# Mutating a minibinder against a pentapeptide repeat protein

The target, a pentapeptide repeat-containing protein from Nitrospinaceae: MTVPGETQRQRAEANKSGLQKANLLGHDLRGADLEEADLSQANLRKSKLDGANLKRARLSGAALSTADLSGADLTGADLTQAELIGTRLQQARLCNATLHRATLSKADLTGADLTGADLSQVINLTCAQLASARVDKTTRLPDYIRLDWLTDTEFKCRDNKRRLDEP

The starting 84-residue minibinder: SFFFFFDDFDDIDESNFSPELKEQMAELKKLIDRYDRRGMSDEGLKIVFLDFIDERDFSDFELDALVRLFNRLMKERNKRLQQQ

Predicted structure:
Amino acid sequence: MTVPGETQRQRAEANKSGLQKANLLGHDLRGADLEEADLSQANLRKSKLDGANLKRARLSGAALSTADLSGADLTGADLTQAELIGTRLQQARLCNATLHRATLSKADLTGADLTGADLSQVINLTCAQLASARVDKTTRLPDYIRLDWLTDTEFKCRDNKRRLDEP
Amino acid sequence: SFFFFFDDFDDIDESNFSPELKEQMAELKKLIDRYDRRGMSDEGLKIVFLDFIDERDFSDFELDALVRLFNRLMKERNKRLQQQ
Repeated sequence: MTVPGETQRQRAEANKSGLQKANLLGHDLRGADLEEADLSQANLRKSKLDGANLKRARLSGAALSTADLSGADLTGADLTQAELIGTRLQQARLCNATLHRATLSKADLTGADLTGADLSQVINLTCAQLASARVDKTTRLPDYIRLDWLTDTEFKCRDNKRRLDEP
Repeated sequence: SFFFFFDDFDDIDESNFSPELKEQMAELKKLIDRYDRRGMSDEGLKIVFLDFIDERDFSDFELDALVRLFNRLMKERNKRLQQQ
């Protein structure tokens, strides 16, 4: 039962510890306070999360494909195995976030802060994506990416992804 | 490694899909079916899907449709494997 006049954002904020596996497809959650929310395995595809506070949120296994997380604060968030296909992450703070085994195909990481983030085993991360983001030597990267650091802030990126062979 | 599936809450509604998108969805299905028949693992099929979408340009609408299709195909496949 919804409260009359309650926005999708207000409902999500009120229930943020219980959003595991929630259906939030296409929901308007812009600016929502979802700090430490349990959104594990939630369906957030096509949702608007622009500027949301998702610090230390549980987003493991969440579906975020084509969601807008522009400017969102995901500092320390758990995005392990999250689906981030085509996700807008421009200017997002992903400092110290865990993206282990996440999928980032077509994600826009322009200006995102990935310092300290764990991107190990991320699927289909590109050098262009990394060059567009803020990365440092504490950022963990998948084995097919190699950064040759020129200074503390500048690097050359090599992508050694192997083509998928037939079985 | 664990391959996740979402319970998609709606059937895929193709009424607004362009002929081009329907063609790409058919190509993806054929590709996944071919590798699945060759015994490719869940992880392998996921890589096939991700390479398919990375090699092409799609709008957000089209990406959503292709993701939903892939998830449905994998859900149906896993049901079949569990019933063996």

The site lay across the target's loops, where Ile85, Thr103 and Ile123 offered packing surface among polar residues such as Ser105 and Asn124 and the positively charged Arg45, Lys46, Arg88 and Lys106. The binder met it mainly with its second and third helices and its N-terminal loop.

All structures and effects described here were computed, not measured. Each mutant was made from and compared with the parent sequence, meaning the best design up to that point. Mutated positions always belong to the binder.

1. Phenylalanine 2 to serine, with phenylalanine 49 to isoleucine, reduced predicted binding. Phe2 in the N-terminal loop and Phe49 in helix 2 had only grazed the target's Gln81 and Ile85, and neither replacement kept a steady contact. A new salt bridge from binder Glu43 to target Arg101 did not compensate.

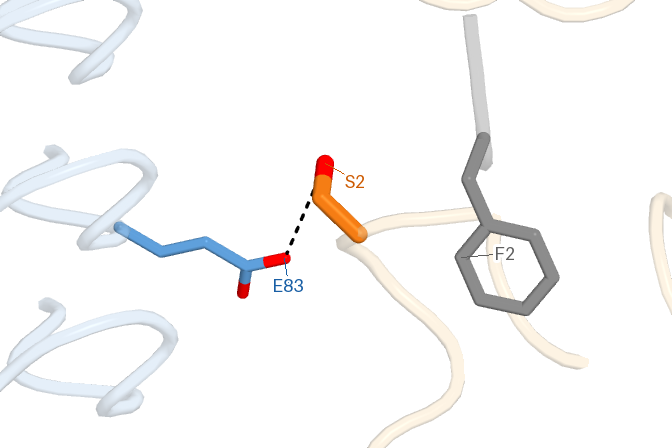
Phenylalanine 2 to serine near target Glu83, with the old binder laid onto the new pose, the old side chain gray, the new one orange and target residues blue. In every panel, a dashed line is a polar contact in that particular model; the description keeps to bonds found in a majority of the models.

2. Arginine 38 to glutamine and leucine 50 to phenylalanine sent computed binding down sharply. Arg38 in helix 1 had rested on target Pro167, and Leu50 in helix 2 against target Ile85, Thr103 and Ile123. The mutant could not be placed reliably, leaving its new contacts unknown.

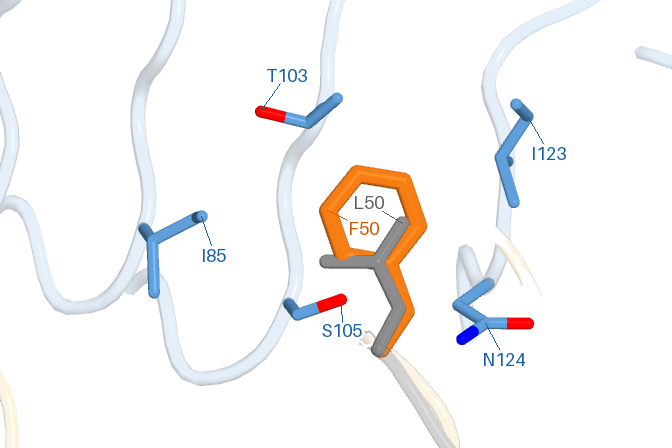
Leucine 50 to phenylalanine among target Ile85, Thr103, Ser105, Ile123 and Asn124.

3. Leucine 50 to phenylalanine, now with arginine 68 to proline, gave a poorer predicted binder. The ring kept leucine's partners and reached target Asn124, so it could apparently fit. Pro68 replaced a like-charge encounter with target Arg45 by packing, but proline may have strained helix 3, where Asp64 lost its salt bridge to target Lys46.

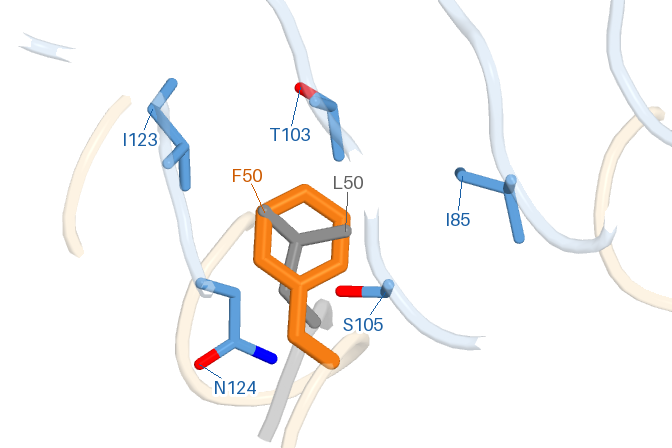
Leucine 50 to phenylalanine beside target Ile85, Thr103, Ile123 and Asn124.

4. With phenylalanine 2 to tyrosine and leucine 63 to glutamine, predicted binding was greatly reduced. The pose became uncertain. Phe2 had been peripheral, whereas Leu63 in helix 3 had leaned on target Lys106, making the loss of that nonpolar side chain a plausible cause.

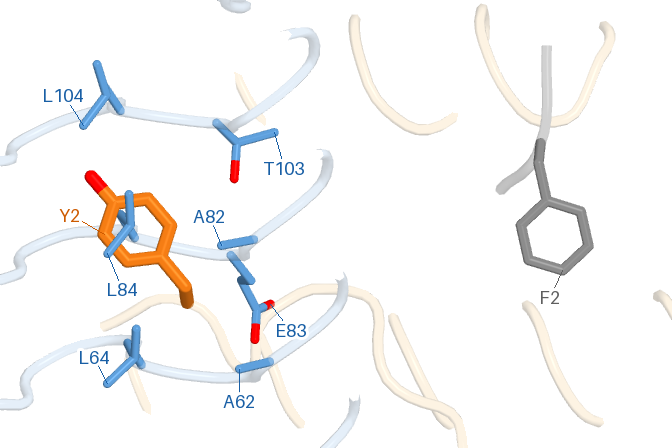
Phenylalanine 2 to tyrosine, laid onto the parent's pose, near target Ala62, Glu83 and Thr103.

5. Leucine 50 to glutamine plus leucine 63 to methionine was expected to reduce affinity substantially. No dependable pose emerged. A polar amide probably suited the target's Ile85 and Ile123 poorly, though the more flexible methionine may have contributed too.

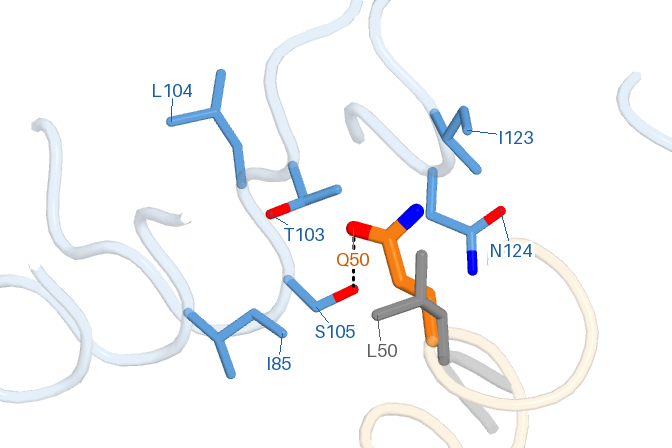
Leucine 50 to glutamine among target Ile85, Thr103, Ile123 and Asn124.

6. Lysine 46 to valine and aspartate 60 to serine made a much poorer predicted binder. The binder's Lys46, in helix 2, had lain against target Ile123, while Asp60 in helix 3 had touched target Thr66 and paired with Arg88. Valine lacks lysine's reach and serine lacks aspartate's charge, so either could explain why the model found no convincing placement.

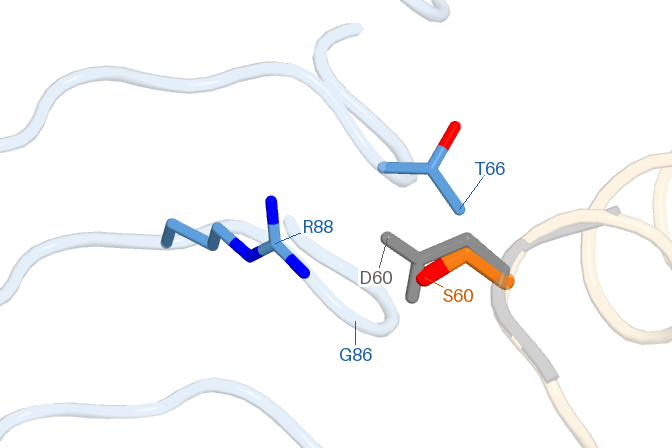
Aspartate 60 to serine, laid onto the parent's pose, with target Thr66, Gly86 and Arg88.

7. After aspartate 8 to lysine and valine 67 to alanine, computed binding fell steeply. Asp8 in the N-terminal loop had formed a salt bridge with target Arg45, and Val67 in helix 3 had covered target Ile85. Charge reversal and lost bulk were both plausible causes, but the pose was too doubtful to tell.

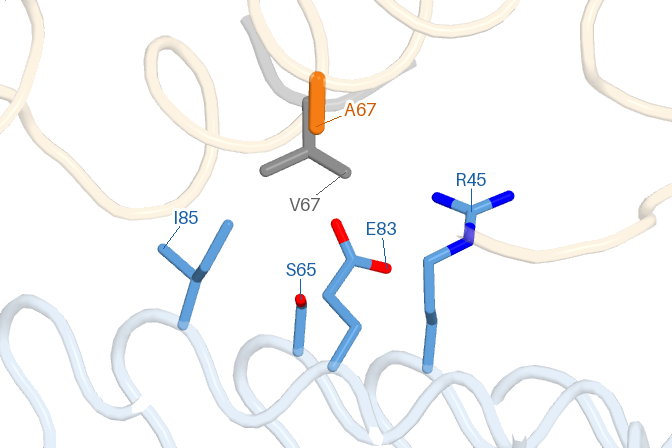
Valine 67 to alanine near target Arg45, Ser65, Glu83 and Ile85.

8. Valine 48 to isoleucine with arginine 56 to methionine lowered predicted binding. Val48 in helix 2 had just brushed target Leu164, and Arg56, in the following loop, had made a backbone hydrogen bond to target Lys106. These contacts did not explain the result, and the new pose was unreliable.

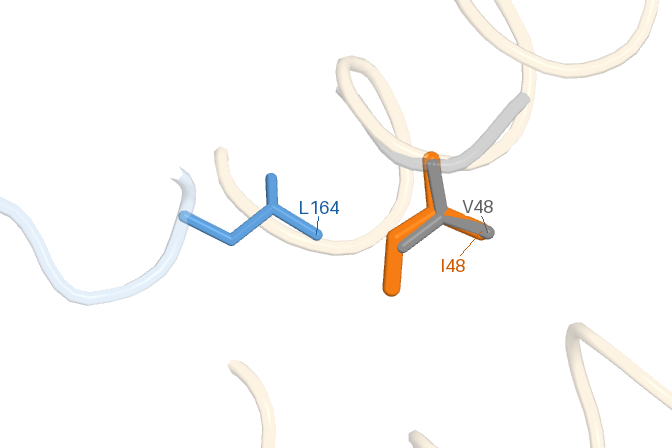
Valine 48 to isoleucine beside target Leu164.

9. Phenylalanine 6 to tyrosine and aspartate 64 to glutamine brought a large drop in computed binding. Phe6 in the N-terminal loop had sat on target Ala63, and Asp64 in helix 3 had paired with target Lys46. Glutamine gave up that charge while staying polar, though without a trustworthy pose neither mutation could be singled out.

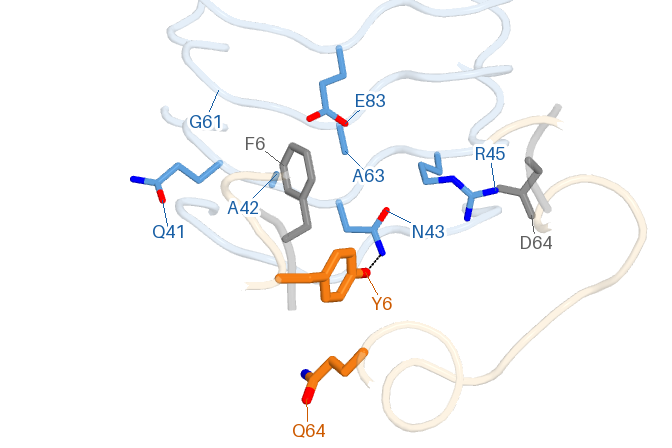
Phenylalanine 6 to tyrosine and aspartate 64 to glutamine, with target residues including Asn43, Arg45 and Ala63.

10. Tyrosine 35 to lysine and aspartate 64 to leucine improved predicted binding. Position 35, in helix 1, let go of target Glu166 and Pro167. Leu64 spread across target Arg45, Lys46, Ser65 and Thr66, and the binder's Asp11 took over the salt bridge to that lysine. Arginine and lysine have long nonpolar stems, which probably suited leucine. This pair became the parent sequence.

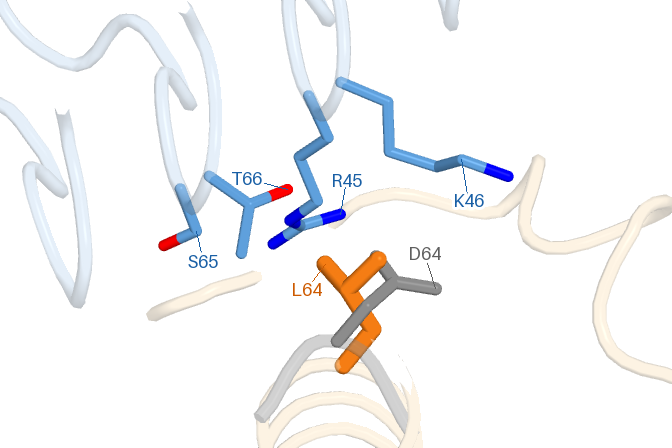
Aspartate 64 to leucine with target Arg45, Lys46, Ser65 and Thr66.

11. Aspartate 10 to glycine and glutamate 55 to valine made computed binding go down. Neither position, in the N-terminal loop and helix 2 respectively, held a steady contact before or after. The effect was perhaps indirect, since binder Asp11 lost its salt bridge to target Lys46, although Asp51 gained one to target Arg163.

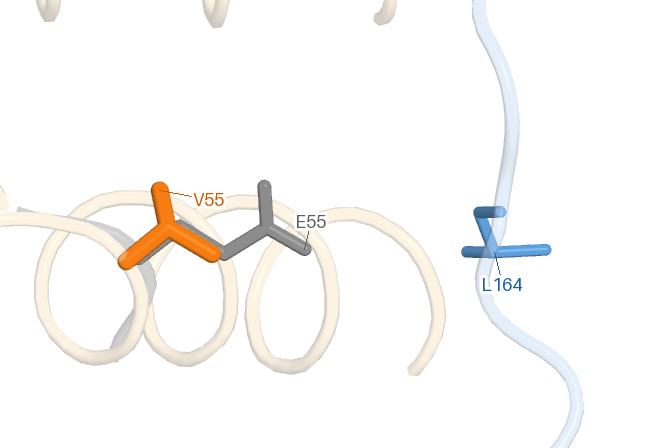
Glutamate 55 to valine near target Leu164.

12. Isoleucine 47 to valine with aspartate 57 to tryptophan left predicted binding essentially unchanged. Val47 in helix 2 kept target Ile123 and added Leu164, while Trp57 reduced a loop salt bridge with target Lys106 to a glancing touch. Either the effects offset each other or both were small, and the parent stayed.

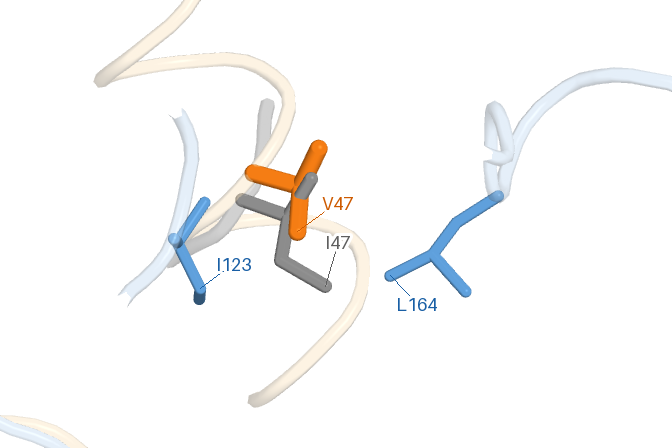
Isoleucine 47 to valine with target Ile123 and Leu164.

13. Phenylalanine 3 to tyrosine and phenylalanine 6 to asparagine were expected to enhance affinity. In the N-terminal loop, Tyr3 settled against target Gln81, where phenylalanine had made no lasting contact. Phe6 had covered target Asn43, Arg45 and Ala63, whereas Asn6 only skimmed the first two. More polar side chains may have suited this polar edge, and both were carried forward.

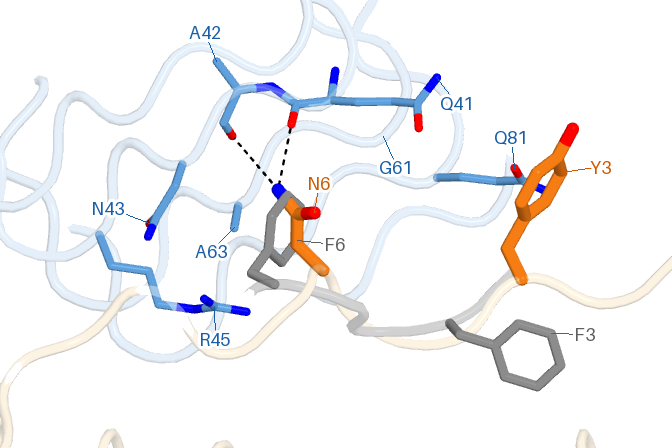
Phenylalanine 6 to asparagine and phenylalanine 3 to tyrosine, with target residues including Asn43, Arg45, Ala63 and Gln81.

14. With leucine 63 to lysine and leucine 64 to glutamate, predicted binding was far weaker. The pose was again unresolved. Lys63 would have brought positive charge toward target Lys106, and Glu64, though opposite in charge to target Arg45 and Lys46, would have removed leucine's nonpolar surface.

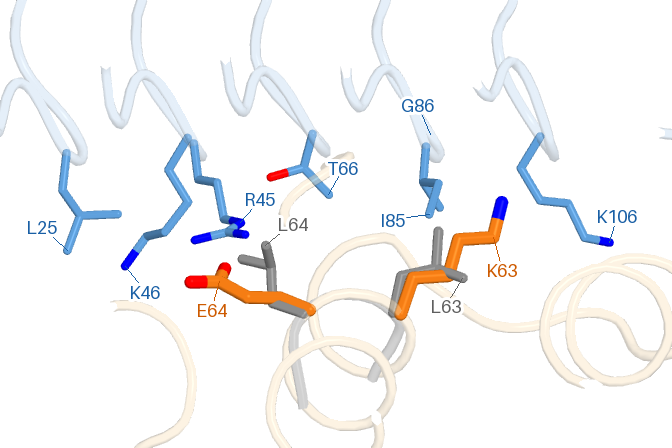
Leucine 64 to glutamate and leucine 63 to lysine, laid onto the parent's pose, near target Arg45, Lys46, Thr66 and Lys106.

15. Arginine 56 to asparagine and valine 67 to isoleucine left computed binding about level. Asn56 preserved the backbone hydrogen bond to target Lys106, which needs no particular side chain, and Ile67 stayed on target Ile85. Binder Phe4 gained target Glu83, while Leu63 and Leu64 slipped off target Lys106 and Ser65. The parent was retained.

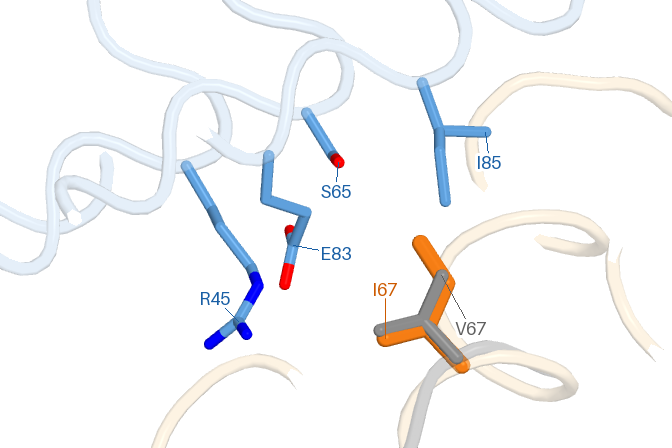
Valine 67 to isoleucine near target Arg45, Ser65, Glu83 and Ile85.

16. Lysine 35 to arginine, with valine 67 to isoleucine again, produced a better predicted binder. Lys35 had grazed target Asp165 and Glu166, but Arg35 had no stable partner. Ile67 remained against target Ile85, and binder Phe9 gained a backbone hydrogen bond to target Asn43. The mutated residues' own contacts did not explain the gain. This mutant became the parent sequence.

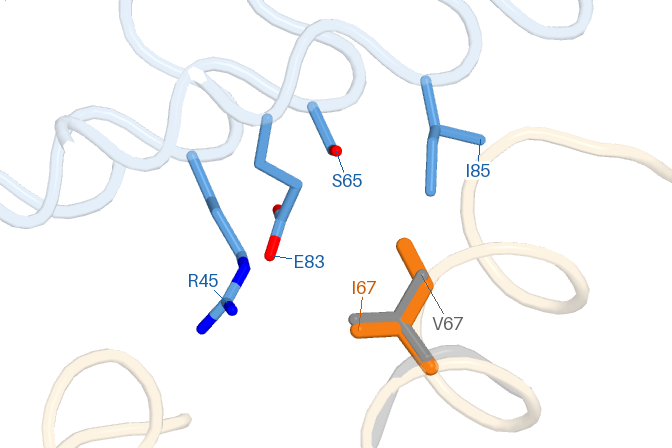
Valine 67 to isoleucine with target Ile85 and nearby Arg45, Ser65 and Glu83.

17. Isoleucine 47 to glutamine and glutamate 55 to aspartate greatly reduced predicted binding. Gln47 left target Ile123 to hydrogen-bond with Asn124 and touch Leu164. Asp55 gained a salt bridge to target Arg163 but sat near the like-charged Asp165, and binder Phe9 lost target Asn23 and Asn43. The new polar bonds apparently could not repay the lost packing.

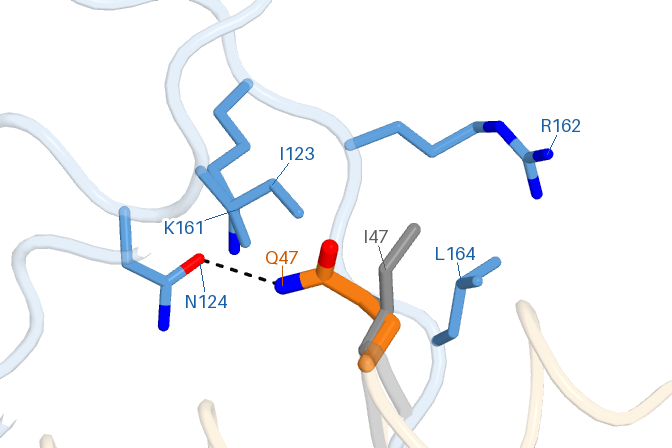
Isoleucine 47 to glutamine with target Ile123, Asn124, Lys161, Arg162 and Leu164.

18. Isoleucine 12 to leucine and arginine 35 to lysine sent computed binding down. Position 12, in the N-terminal loop, had no steady contact either way, and Lys35 only brushed target Pro167. The contacts offered no explanation.

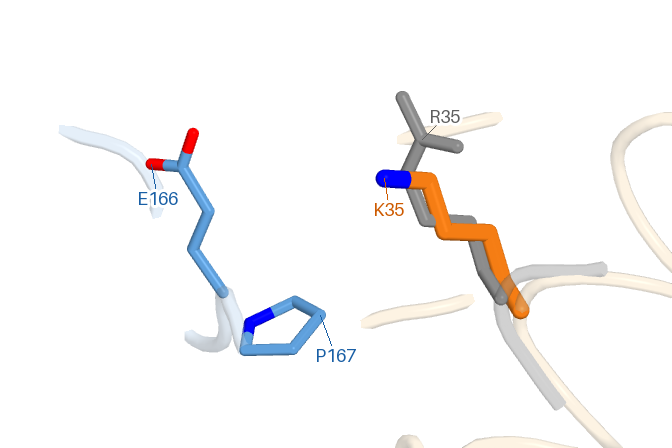
Arginine 35 to lysine near target Glu166 and Pro167.

The best design was mutant 16, a far better predicted binder than the start, with a confidently modelled interface. It carried Tyr3, Asn6, Arg35, Leu64 and Ile67.

Its sequence: SFYFFNDDFDDIDESNFSPELKEQMAELKKLIDRRDRRGMSDEGLKIVFLDFIDERDFSDFELLALIRLFNRLMKERNKRLQQQ

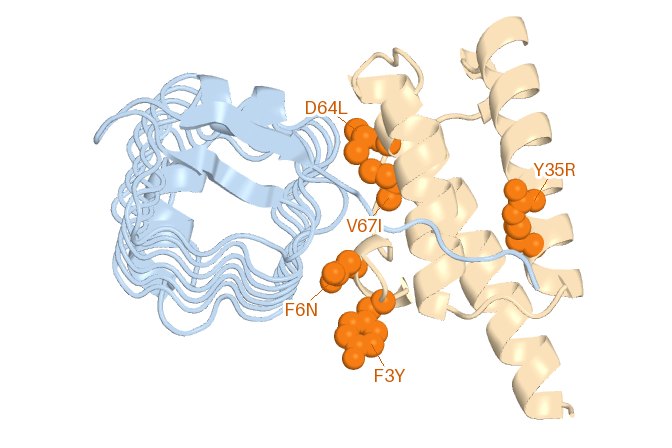
The final complex, with the target pale blue, the binder pale orange and side chains that differ from the start as orange spheres.

Mutations came in pairs, so preferences at single positions remain inferences. The predictions favored a nonpolar center: binder Leu50, Ile53, Leu63 and Ile67 around target Ile85, isoleucine or valine at 47 against target Ile123, and leucine at 64 along target Arg45, Lys46 and Thr66.

Around that center, they favored acidic side chains. Binder Asp11, Asp57 and Asp60 paired with target Lys46, Lys106 and Arg88, although Asp57 appeared replaceable. Binder Asp51 and Asp54 hydrogen-bonded to target Asn124, with Asp54 also reaching Ser105. In the N-terminal loop, Phe9 lay against target Asn23, and Asn6 ended up on target Ala63 with a backbone hydrogen bond to Arg45.

The predictions argued against polar replacements for the nonpolar residues at 47, 50, 63 and 64, and more tentatively against shrinking 67, neutralizing Asp60, reversing the charge at 8 or putting proline in helix 3.